Scientist: The target is an HPt (histidine-containing phosphotransfer) domain-containing protein from Halarsenatibacter silvermanii, possibly just one domain of it: MQLIFVNNFLRGDYMADDSAGEFVVNVDKDLKDLIPMFMENRSSDIGNFKEMLKNDNFDEIEELAHKIKGSGGSYGFDRMTELAREIEKAAECRNEDRIAELIAEFEEHLNKVEIVYE
The starting binder is a nanobody, numbered sequentially along the chain: QVQLQESGGGLVQPGGSLRLSCAASGDISSISFFGWYRQAPGHQRELVAVKFDDFNEEYTESVKGRFTISRDNARKMVYLQMNSLKPEDTAVYYCNALSLSGDGGRRKVEHYWGQGTQVTVSS

Folding the sequences together gives this model.
Amino acid sequence: MQLIFVNNFLRGDYMADDSAGEFVVNVDKDLKDLIPMFMENRSSDIGNFKEMLKNDNFDEIEELAHKIKGSGGSYGFDRMTELAREIEKAAECRNEDRIAELIAEFEEHLNKVEIVYE
Amino acid sequence: QVQLQESGGGLVQPGGSLRLSCAASGDISSISFFGWYRQAPGHQRELVAVKFDDFNEEYTESVKGRFTISRDNARKMVYLQMNSLKPEDTAVYYCNALSLSGDGGRRKVEHYWGQGTQVTVSS
């Protein structure tokens, strides 16, 4: 329930939700101006990941995932940061199937994320 | 308590280049992000580029491949290298610093702004 998450985020001490919170991202309202650019760039990254995987460019996948990991953490996108870390590790191991799986999860997360400002 | 001072703006022909500089002073230890915004006459101020740390930066789509944001932590400088300039890039460019403090859901955000520097791209 999005309304419940919004009410609880004001205190920061009521993040007791077990799993649904991975699609809810709490962002300080003063960061609102950066979010459209951040989200647009992540959408572009999905396309880049897919092209890199098609071409077996594992080193490029690893590098891009590393950058996303750093950016996601800065905005409080915990699930995205975790997915980027997993993509980075899978690219180090050249695990194509795992990378494809993780890219799909990343895309699903990006499409479903609900940003709560405050 | 954080002060930003831009320089490097000017008049340039289409296709030309400029390098904007932003000197940061004061209590900059809490600064998390540096960025560049721009505002053209009759338009809202828009974010152009953000530098999160030494390795991570983001750009708005219209400047990707042409603009590069960088920072020199030792000199407390932030730069915007602008190449292949277009008339649409004409604007006042503002350096921005963003301080994030606290942890978890108690983050405090403070913006610091420079005075702006004019960039004019005209034939």
Where does the one sit on the other?

Colleague: Mostly on target helices, with D28 on a strand beside them. The binder's F33, in CDR1, packs on the target's L31 and S74. From CDR2, F52 covers S74 and Y75, V50 meets L34, and E58 reaches M37, N41, S71 and R42. In CDR3, V109 packs on D28, D30 and L31, while H111 hydrogen-bonds to the backbone of D30. So the site has a greasy middle, acids at one end and R42 and K67 elsewhere. All of this is computed, structures and outcomes alike: a model judges the interface, and nothing has been measured.

Scientist: Take N56→P + R107→Y first. N56, in CDR2, sits near the target's K67, G70 and S71 without much contact, and R107, in CDR3, is loosely near D28. Good idea or bad idea for binding?

Colleague: Bad idea; predicted binding drops, and the running best remains the starting design. The model can't place either new side chain with confidence. Losing a positive charge near the acidic D28 may contribute, but the pair can't be separated.

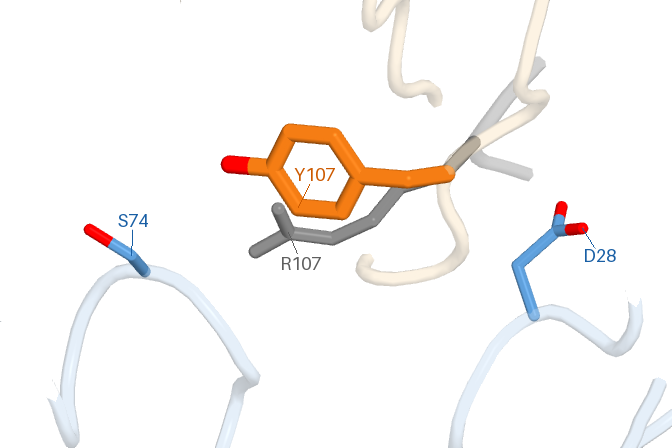
Close-up of R107→Y laid onto the earlier design's pose, with the old side chain gray, the new one orange and target residues D28 and S74 blue. Dashes in these pictures mark polar contacts in a single prediction; the text goes by what most predictions agree on, which may be fewer bonds.

Scientist: Does F33→K + E57→D tighten or loosen the modelled complex? F33 packs on the target's L31 and S74; E57, in CDR2, is only loosely near K67.

Colleague: It loosens the complex, by prediction, so the start is still the running best. Neither replacement gets a reliable placement. E57→D keeps its charge, whereas F33→K swaps an aromatic ring for a charged chain beside greasy L31, so K33 is the likelier problem, though not a proven one.

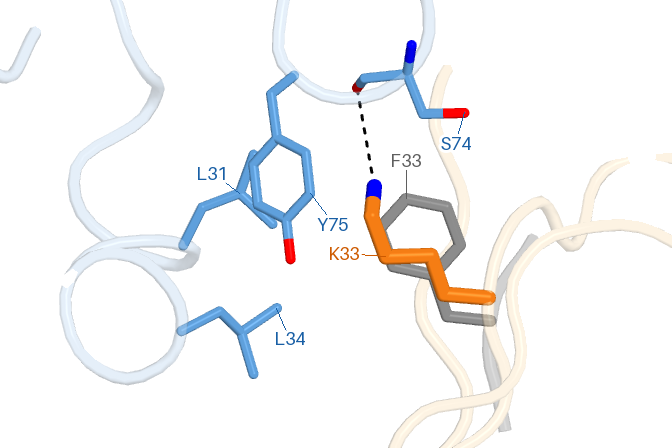
Close-up of F33→K with target residues L31, L34, S74 and Y75.

Scientist: Does E58→W + H111→K make a better binder? E58 packs on the target's M37 and N41, hydrogen-bonds to N41 and S71, and forms a salt bridge with R42. H111 holds the backbone of D30.

Colleague: No, it's predicted to be no different, and it isn't carried forward. W58 keeps M37 and hydrogen-bonds to E40, but gives up N41, S71 and R42. K111 packs on D30 and pairs with the acid D33. Around them, F52 gains M37 and F38, while K64 loses its hydrogen bond to N41. Perhaps the new contacts offset the lost ones.

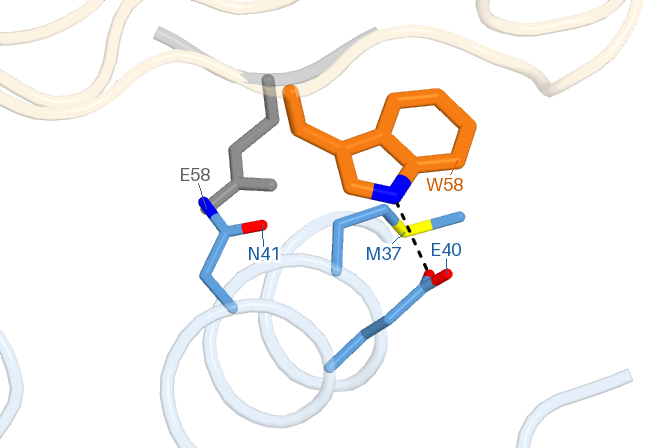
Close-up of E58→W, with the old binder laid onto the new pose and target residues M37, E40 and N41.

Scientist: Is the interaction likely to be reinforced by E58→D + V109→A? E58 has the contacts just described, and V109 packs on the target's D28, D30 and L31.

Colleague: Yes, likely reinforced, and by a large predicted margin. This variant becomes the running best. D58 still packs on M37 and N41 and keeps the salt bridge with R42, but drops the hydrogen bonds to N41 and S71. A109 touches only D30. Fewer contacts and a better prediction: the contact list doesn't explain that, and the pair alone doesn't say which replacement matters.

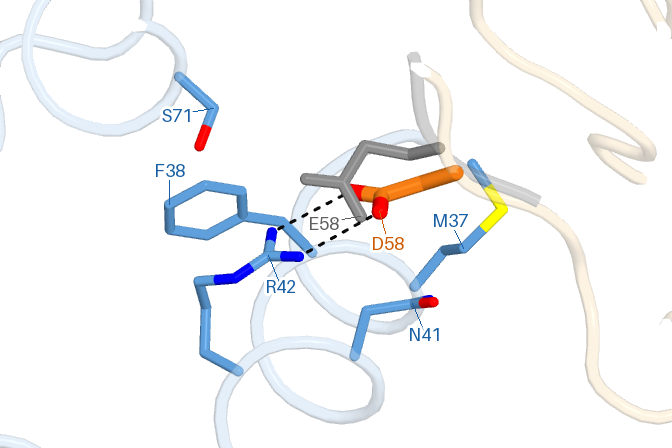
Close-up of E58→D with target residues M37, F38, N41, R42 and S71.

Scientist: Then A109→V, alone, puts the valine back while D58 stays. A109 packs on the target's D30. Is the variant better, worse or the same as the running best?

Colleague: The same, by prediction, so A109 stays. V109 also packs on D30 here. That helps with the previous pair: if restoring valine changes little, most of the large predicted gain probably belongs to E58→D.

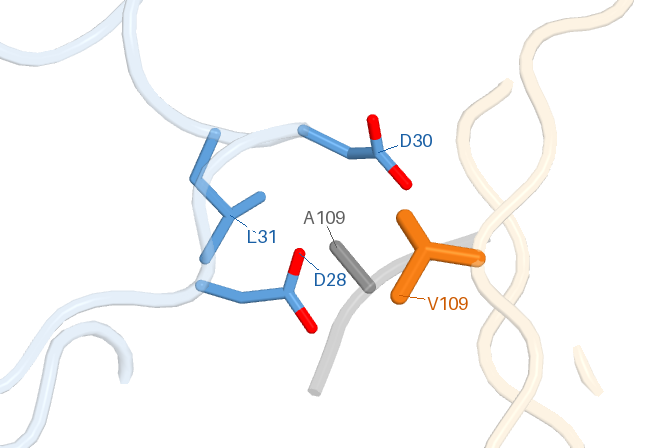
Close-up of A109→V with target residues D28, D30 and L31.

Scientist: Next, F52→Y + L100→Q. F52 now packs on the target's S71 and Y75, and L100, in CDR3, is just within reach of L31. Good idea or bad?

Colleague: Good idea; predicted affinity rises, and both replacements are carried forward. Y52 keeps the packing and adds a hydrogen bond to Y75. Q100's side chain hydrogen-bonds to the backbone of S74, and N56 now does the same to the backbone of K67. A109 loses D30. Added polar contacts on top of retained aromatic packing are a plausible reason, but the credit can't be divided.

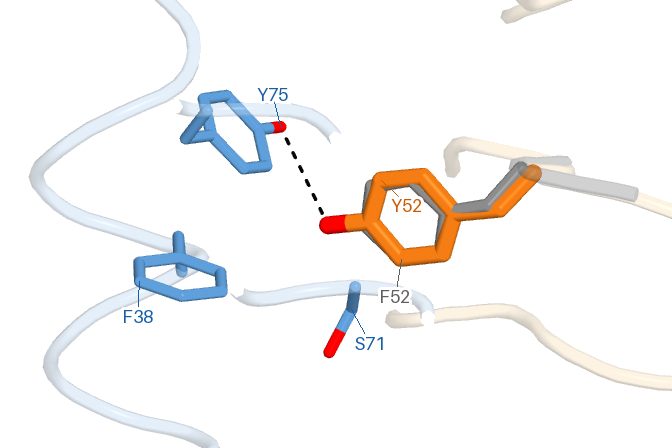
Close-up of F52→Y with target residues F38, S71 and Y75.

Scientist: What does N56→G + A109→K do to the modelled complex, tighten or loosen? N56 packs on the target's K67 and bonds to its backbone. A109 packs on L31, and its own backbone bonds to D28.

Colleague: Neither; the complex is predicted to hold as it was, and the running best stands. G56 has no side chain to hold K67. K109 packs on D28, D30 and L31, with its backbone now bonded to D30, but H111 loses D30. A positive chain among acids may make up for what is lost at 56.

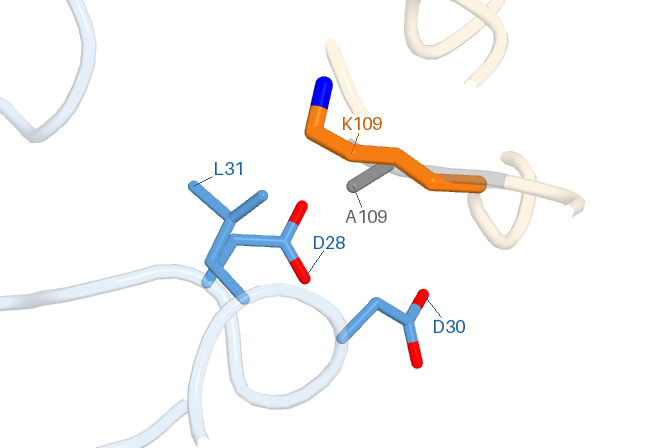
Close-up of A109→K with target residues D28, D30 and L31.

Scientist: Does F33→G + D58→G make a better binder? F33 now packs on the target's L34, S74 and Y75. D58 packs on N41 and pairs with R42.

Colleague: No, a far worse one in the predictions, so neither is kept. The whole pose shifts. G33 and G58 have only faint contact with Y75 and M37, and Y52 leaves S71 and its bond to Y75 for L34 and F38. Glycine offers neither ring nor charge, so two anchors probably go at once; which matters more is open.

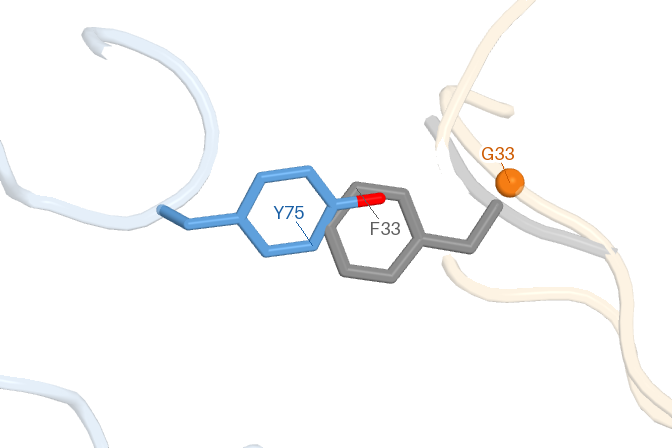
Close-up of F33→G, with the old binder laid onto the new pose and target residue Y75.

Scientist: A109→V again, now with Y52 and Q100 in place. A109 packs on the target's L31 and has a backbone bond to D28. Is the interaction likely to be reinforced?

Colleague: Yes, likely reinforced, and plainly so. The running best now carries V109, along with D58, Y52 and Q100. V109 packs on D28, D30 and L31, though the backbone bond to D28 goes, and Y52 also picks up S74. The bulkier greasy side chain probably fills the contact with L31 better. The same replacement made no predicted difference earlier, so its value seems to depend on the surroundings.

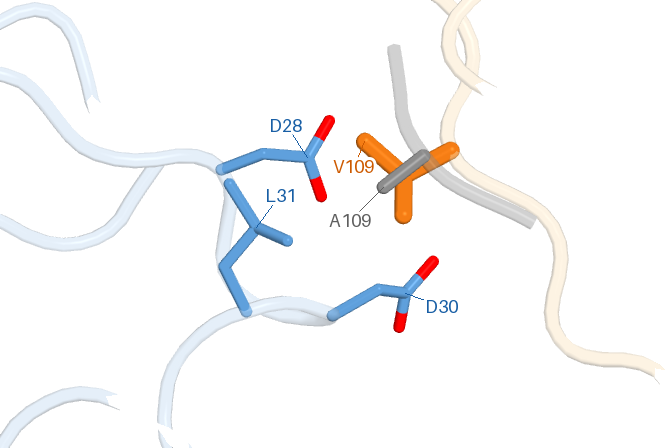
Close-up of A109→V, in the later design, with target residues D28, D30 and L31.

Scientist: Is F55→E + N56→Q better, worse or the same? F55, in CDR2, is at the edge of the target's K67; N56 packs on K67 and bonds to its backbone.

Colleague: Worse, by prediction; the running best is unchanged. Q56 reproduces both contacts of N56. E55 finds no steady partner, despite its charge being opposite to K67's, and Y52 loses S74. The contacts don't settle the cause, though they show less disturbance at 56.

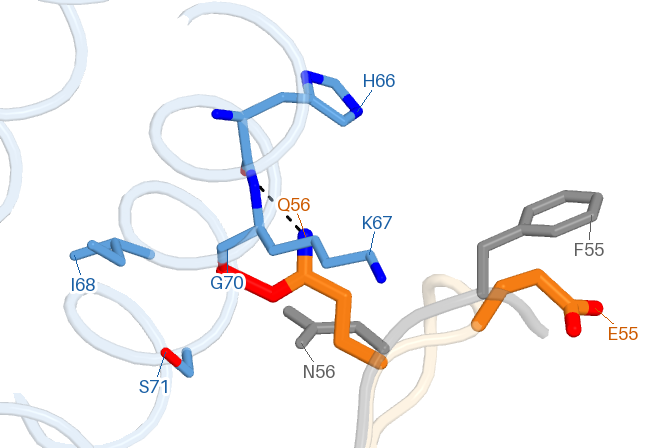
Close-up of F55→E and N56→Q with target residues H66, K67, I68, G70 and S71.

Scientist: And N56→L + V109→R, good idea or bad? N56 has those same K67 contacts, and V109 packs on the target's D28, D30 and L31.

Colleague: Bad idea; binding is predicted to drop, and neither is adopted. L56 packs on R42, K67 and S71 but can't make the hydrogen bond. R109 gains a salt bridge with D28 and still packs on D30 and L31. Meanwhile Y52 loses S71 and S74, and L98 loses L31. The new salt bridge apparently doesn't pay for that lost packing.

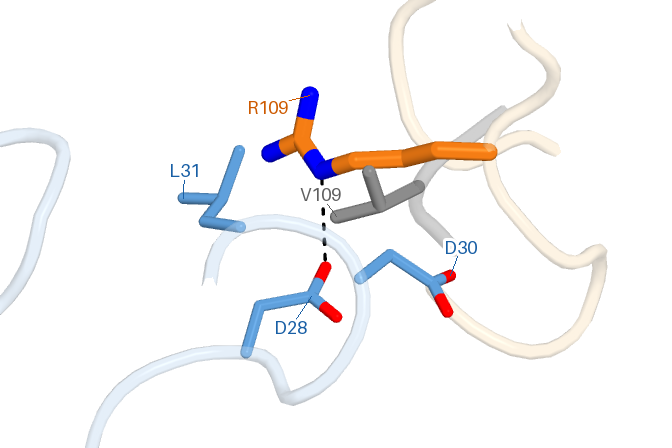
Close-up of V109→R with target residues D28, D30 and L31.

Scientist: Does Y52→Q + D58→E tighten or loosen the complex? Y52 packs on the target's S71, S74 and Y75 and bonds to Y75. D58 packs on N41 and pairs with R42.

Colleague: It loosens the modelled complex badly, and the running best stays. Q52 bonds to S74 and the backbone of G70 but loses Y75. E58 keeps R42, packs on M37 and bonds to N41. Elsewhere, N56 lets go of K67, and Y59's backbone lets go of N41. Losing the aromatic ring beside Y75 probably hurts, but E58 may share the blame.

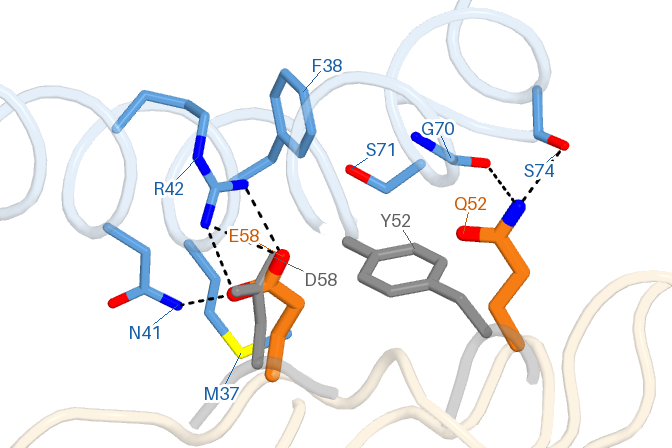
Close-up of Y52→Q and D58→E with target residues M37, F38, N41, R42, G70, S71 and S74.

Scientist: Does Y52→E + N56→S make a better binder, given the same starting contacts at 52 and 56?

Colleague: No, a much worse one, as predicted, so Y52 and N56 remain. E52 bonds to the target's S74 and packs on S71, but Y75 is lost again. S56 is only loosely near K67 and S71. A charged, non-aromatic side chain is probably a poor partner for Y75, though S56 could add to the damage.

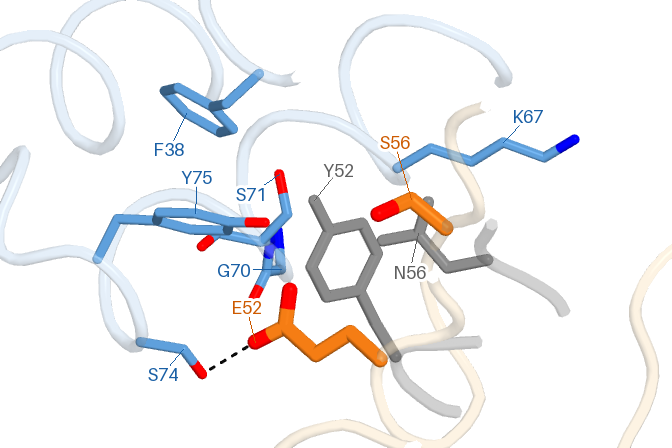
Close-up of Y52→E and N56→S with target residues F38, K67, G70, S71, S74 and Y75.

Scientist: Y59→W, on its own: is the interaction likely to be reinforced? Y59, in CDR2, bonds to the target's N41 through its backbone.

Colleague: No, likely left as is, so Y59 is retained. W59 makes the same backbone bond. Q100 gains the backbone of S74, while K64 loses N41. Since the contact at 59 doesn't use the side chain, its identity probably matters little between these two aromatics.

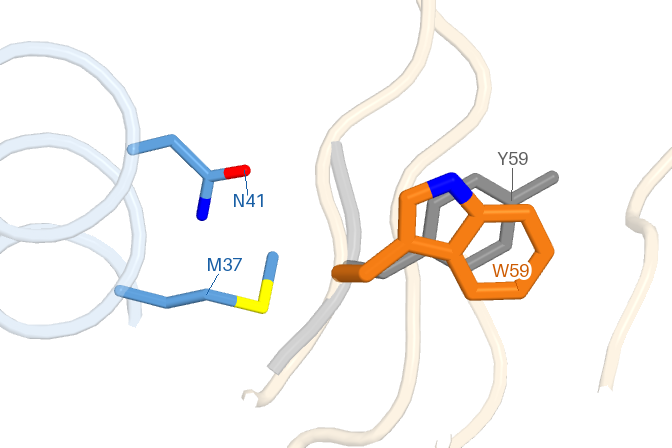
Close-up of Y59→W with target residues M37 and N41.

Scientist: Is V109→I better, worse or the same? V109 packs on the target's D28, D30 and L31.

Colleague: The same, in the model's view, and V109 stays. I109 packs on the same three residues, though Y52 loses S74. Both side chains are greasy and branched, which probably explains the tie.

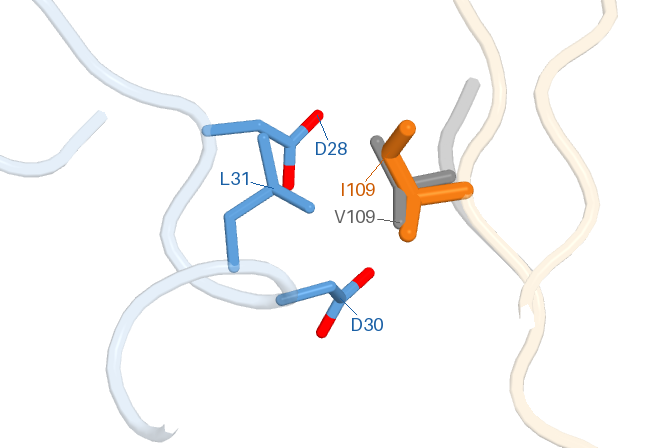
Close-up of V109→I with target residues D28, D30 and L31.

Scientist: F55→V + D58→R: good idea or bad? F55 is at the edge of the target's K67, and D58 pairs with R42.

Colleague: Bad idea; predicted binding falls a long way, and the running best holds. Neither side chain is placed with confidence. R58 would set positive against positive at R42, a likely cause, but F55→V isn't cleared.

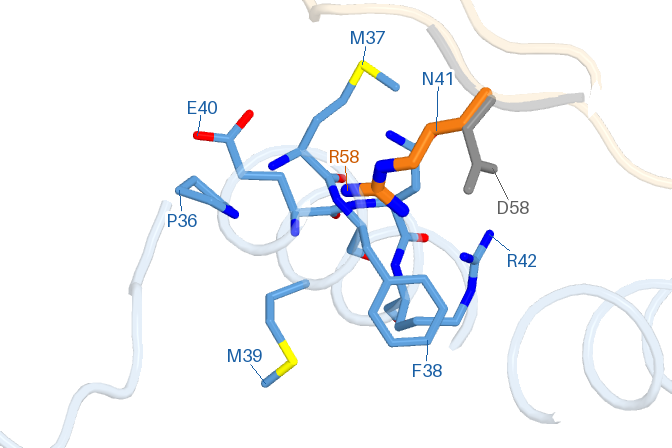
Close-up of D58→R laid onto the earlier design's pose, with target residues P36, M37, F38, M39, E40, N41 and R42.

Scientist: What about D58→T + R107→T, tighter or looser? D58 has its N41 and R42 contacts, and R107 is loosely near the target's D28.

Colleague: Much looser, by prediction, so neither is taken up. Again the model commits to no placement. Threonine has no charge to pair with R42, which probably matters, and a positive charge near D28 goes too.

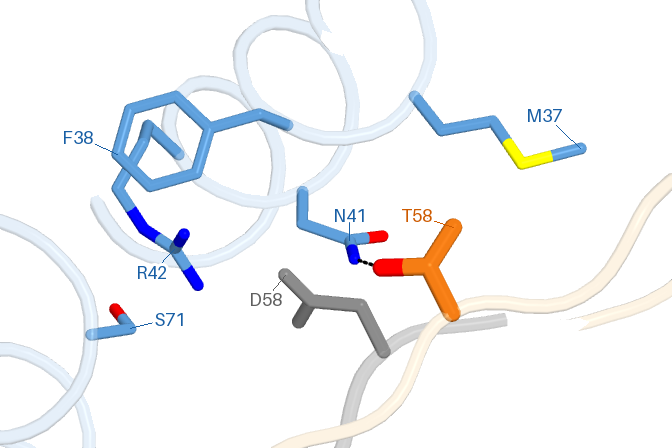
Close-up of D58→T with target residues M37, F38, N41, R42 and S71.

Scientist: So which design stands as the overall best?

Colleague: The one with F52→Y, E58→D and L100→Q relative to the start, and V109 as it began. It is predicted to bind far better than the start, with a confident modelled interface. Its sequence: QVQLQESGGGLVQPGGSLRLSCAASGDISSISFFGWYRQAPGHQRELVAVKYDDFNEDYTESVKGRFTISRDNARKMVYLQMNSLKPEDTAVYYCNALSQSGDGGRRKVEHYWGQGTQVTVSS

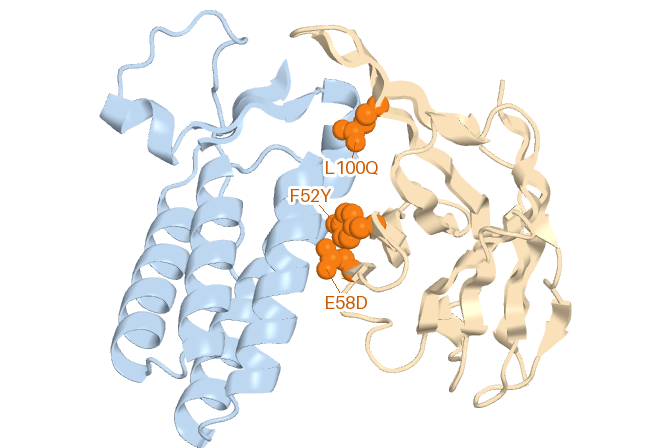
The whole final complex, target pale blue and binder pale orange, with the side chains that differ from the start as orange spheres.

Scientist: What does this target want from a binder, then?

Colleague: The predictions favor a short acid at 58, facing the target's R42 and N41. Aspartate clearly beats glutamate in the starting setting, and glycine, arginine and threonine all appear in far worse pairs.

At 52 they favor an aromatic that can also hydrogen-bond, next to Y75. Tyrosine arrives in a winning pair, while glutamine and glutamate sit in badly losing ones. At 33, keep the aromatic against L34 and Y75; lysine and glycine both come in losing pairs.

At 109, choose a branched greasy side chain for L31 and the edge of D28 and D30. Valine and isoleucine tie, and alanine falls behind once Y52 and Q100 are present. Arginine's salt bridge there doesn't rescue its pair.

N56 is worth keeping for the backbone of K67, with less certainty, since every replacement there came with a partner and glycine's pair broke even. Position 59 works through its backbone and accepts tryptophan. Q100 is unresolved: its bond to S74 comes and goes between models.

Above all, avoid putting positive charge beside R42, or trading the ring at 52 for a small polar gain.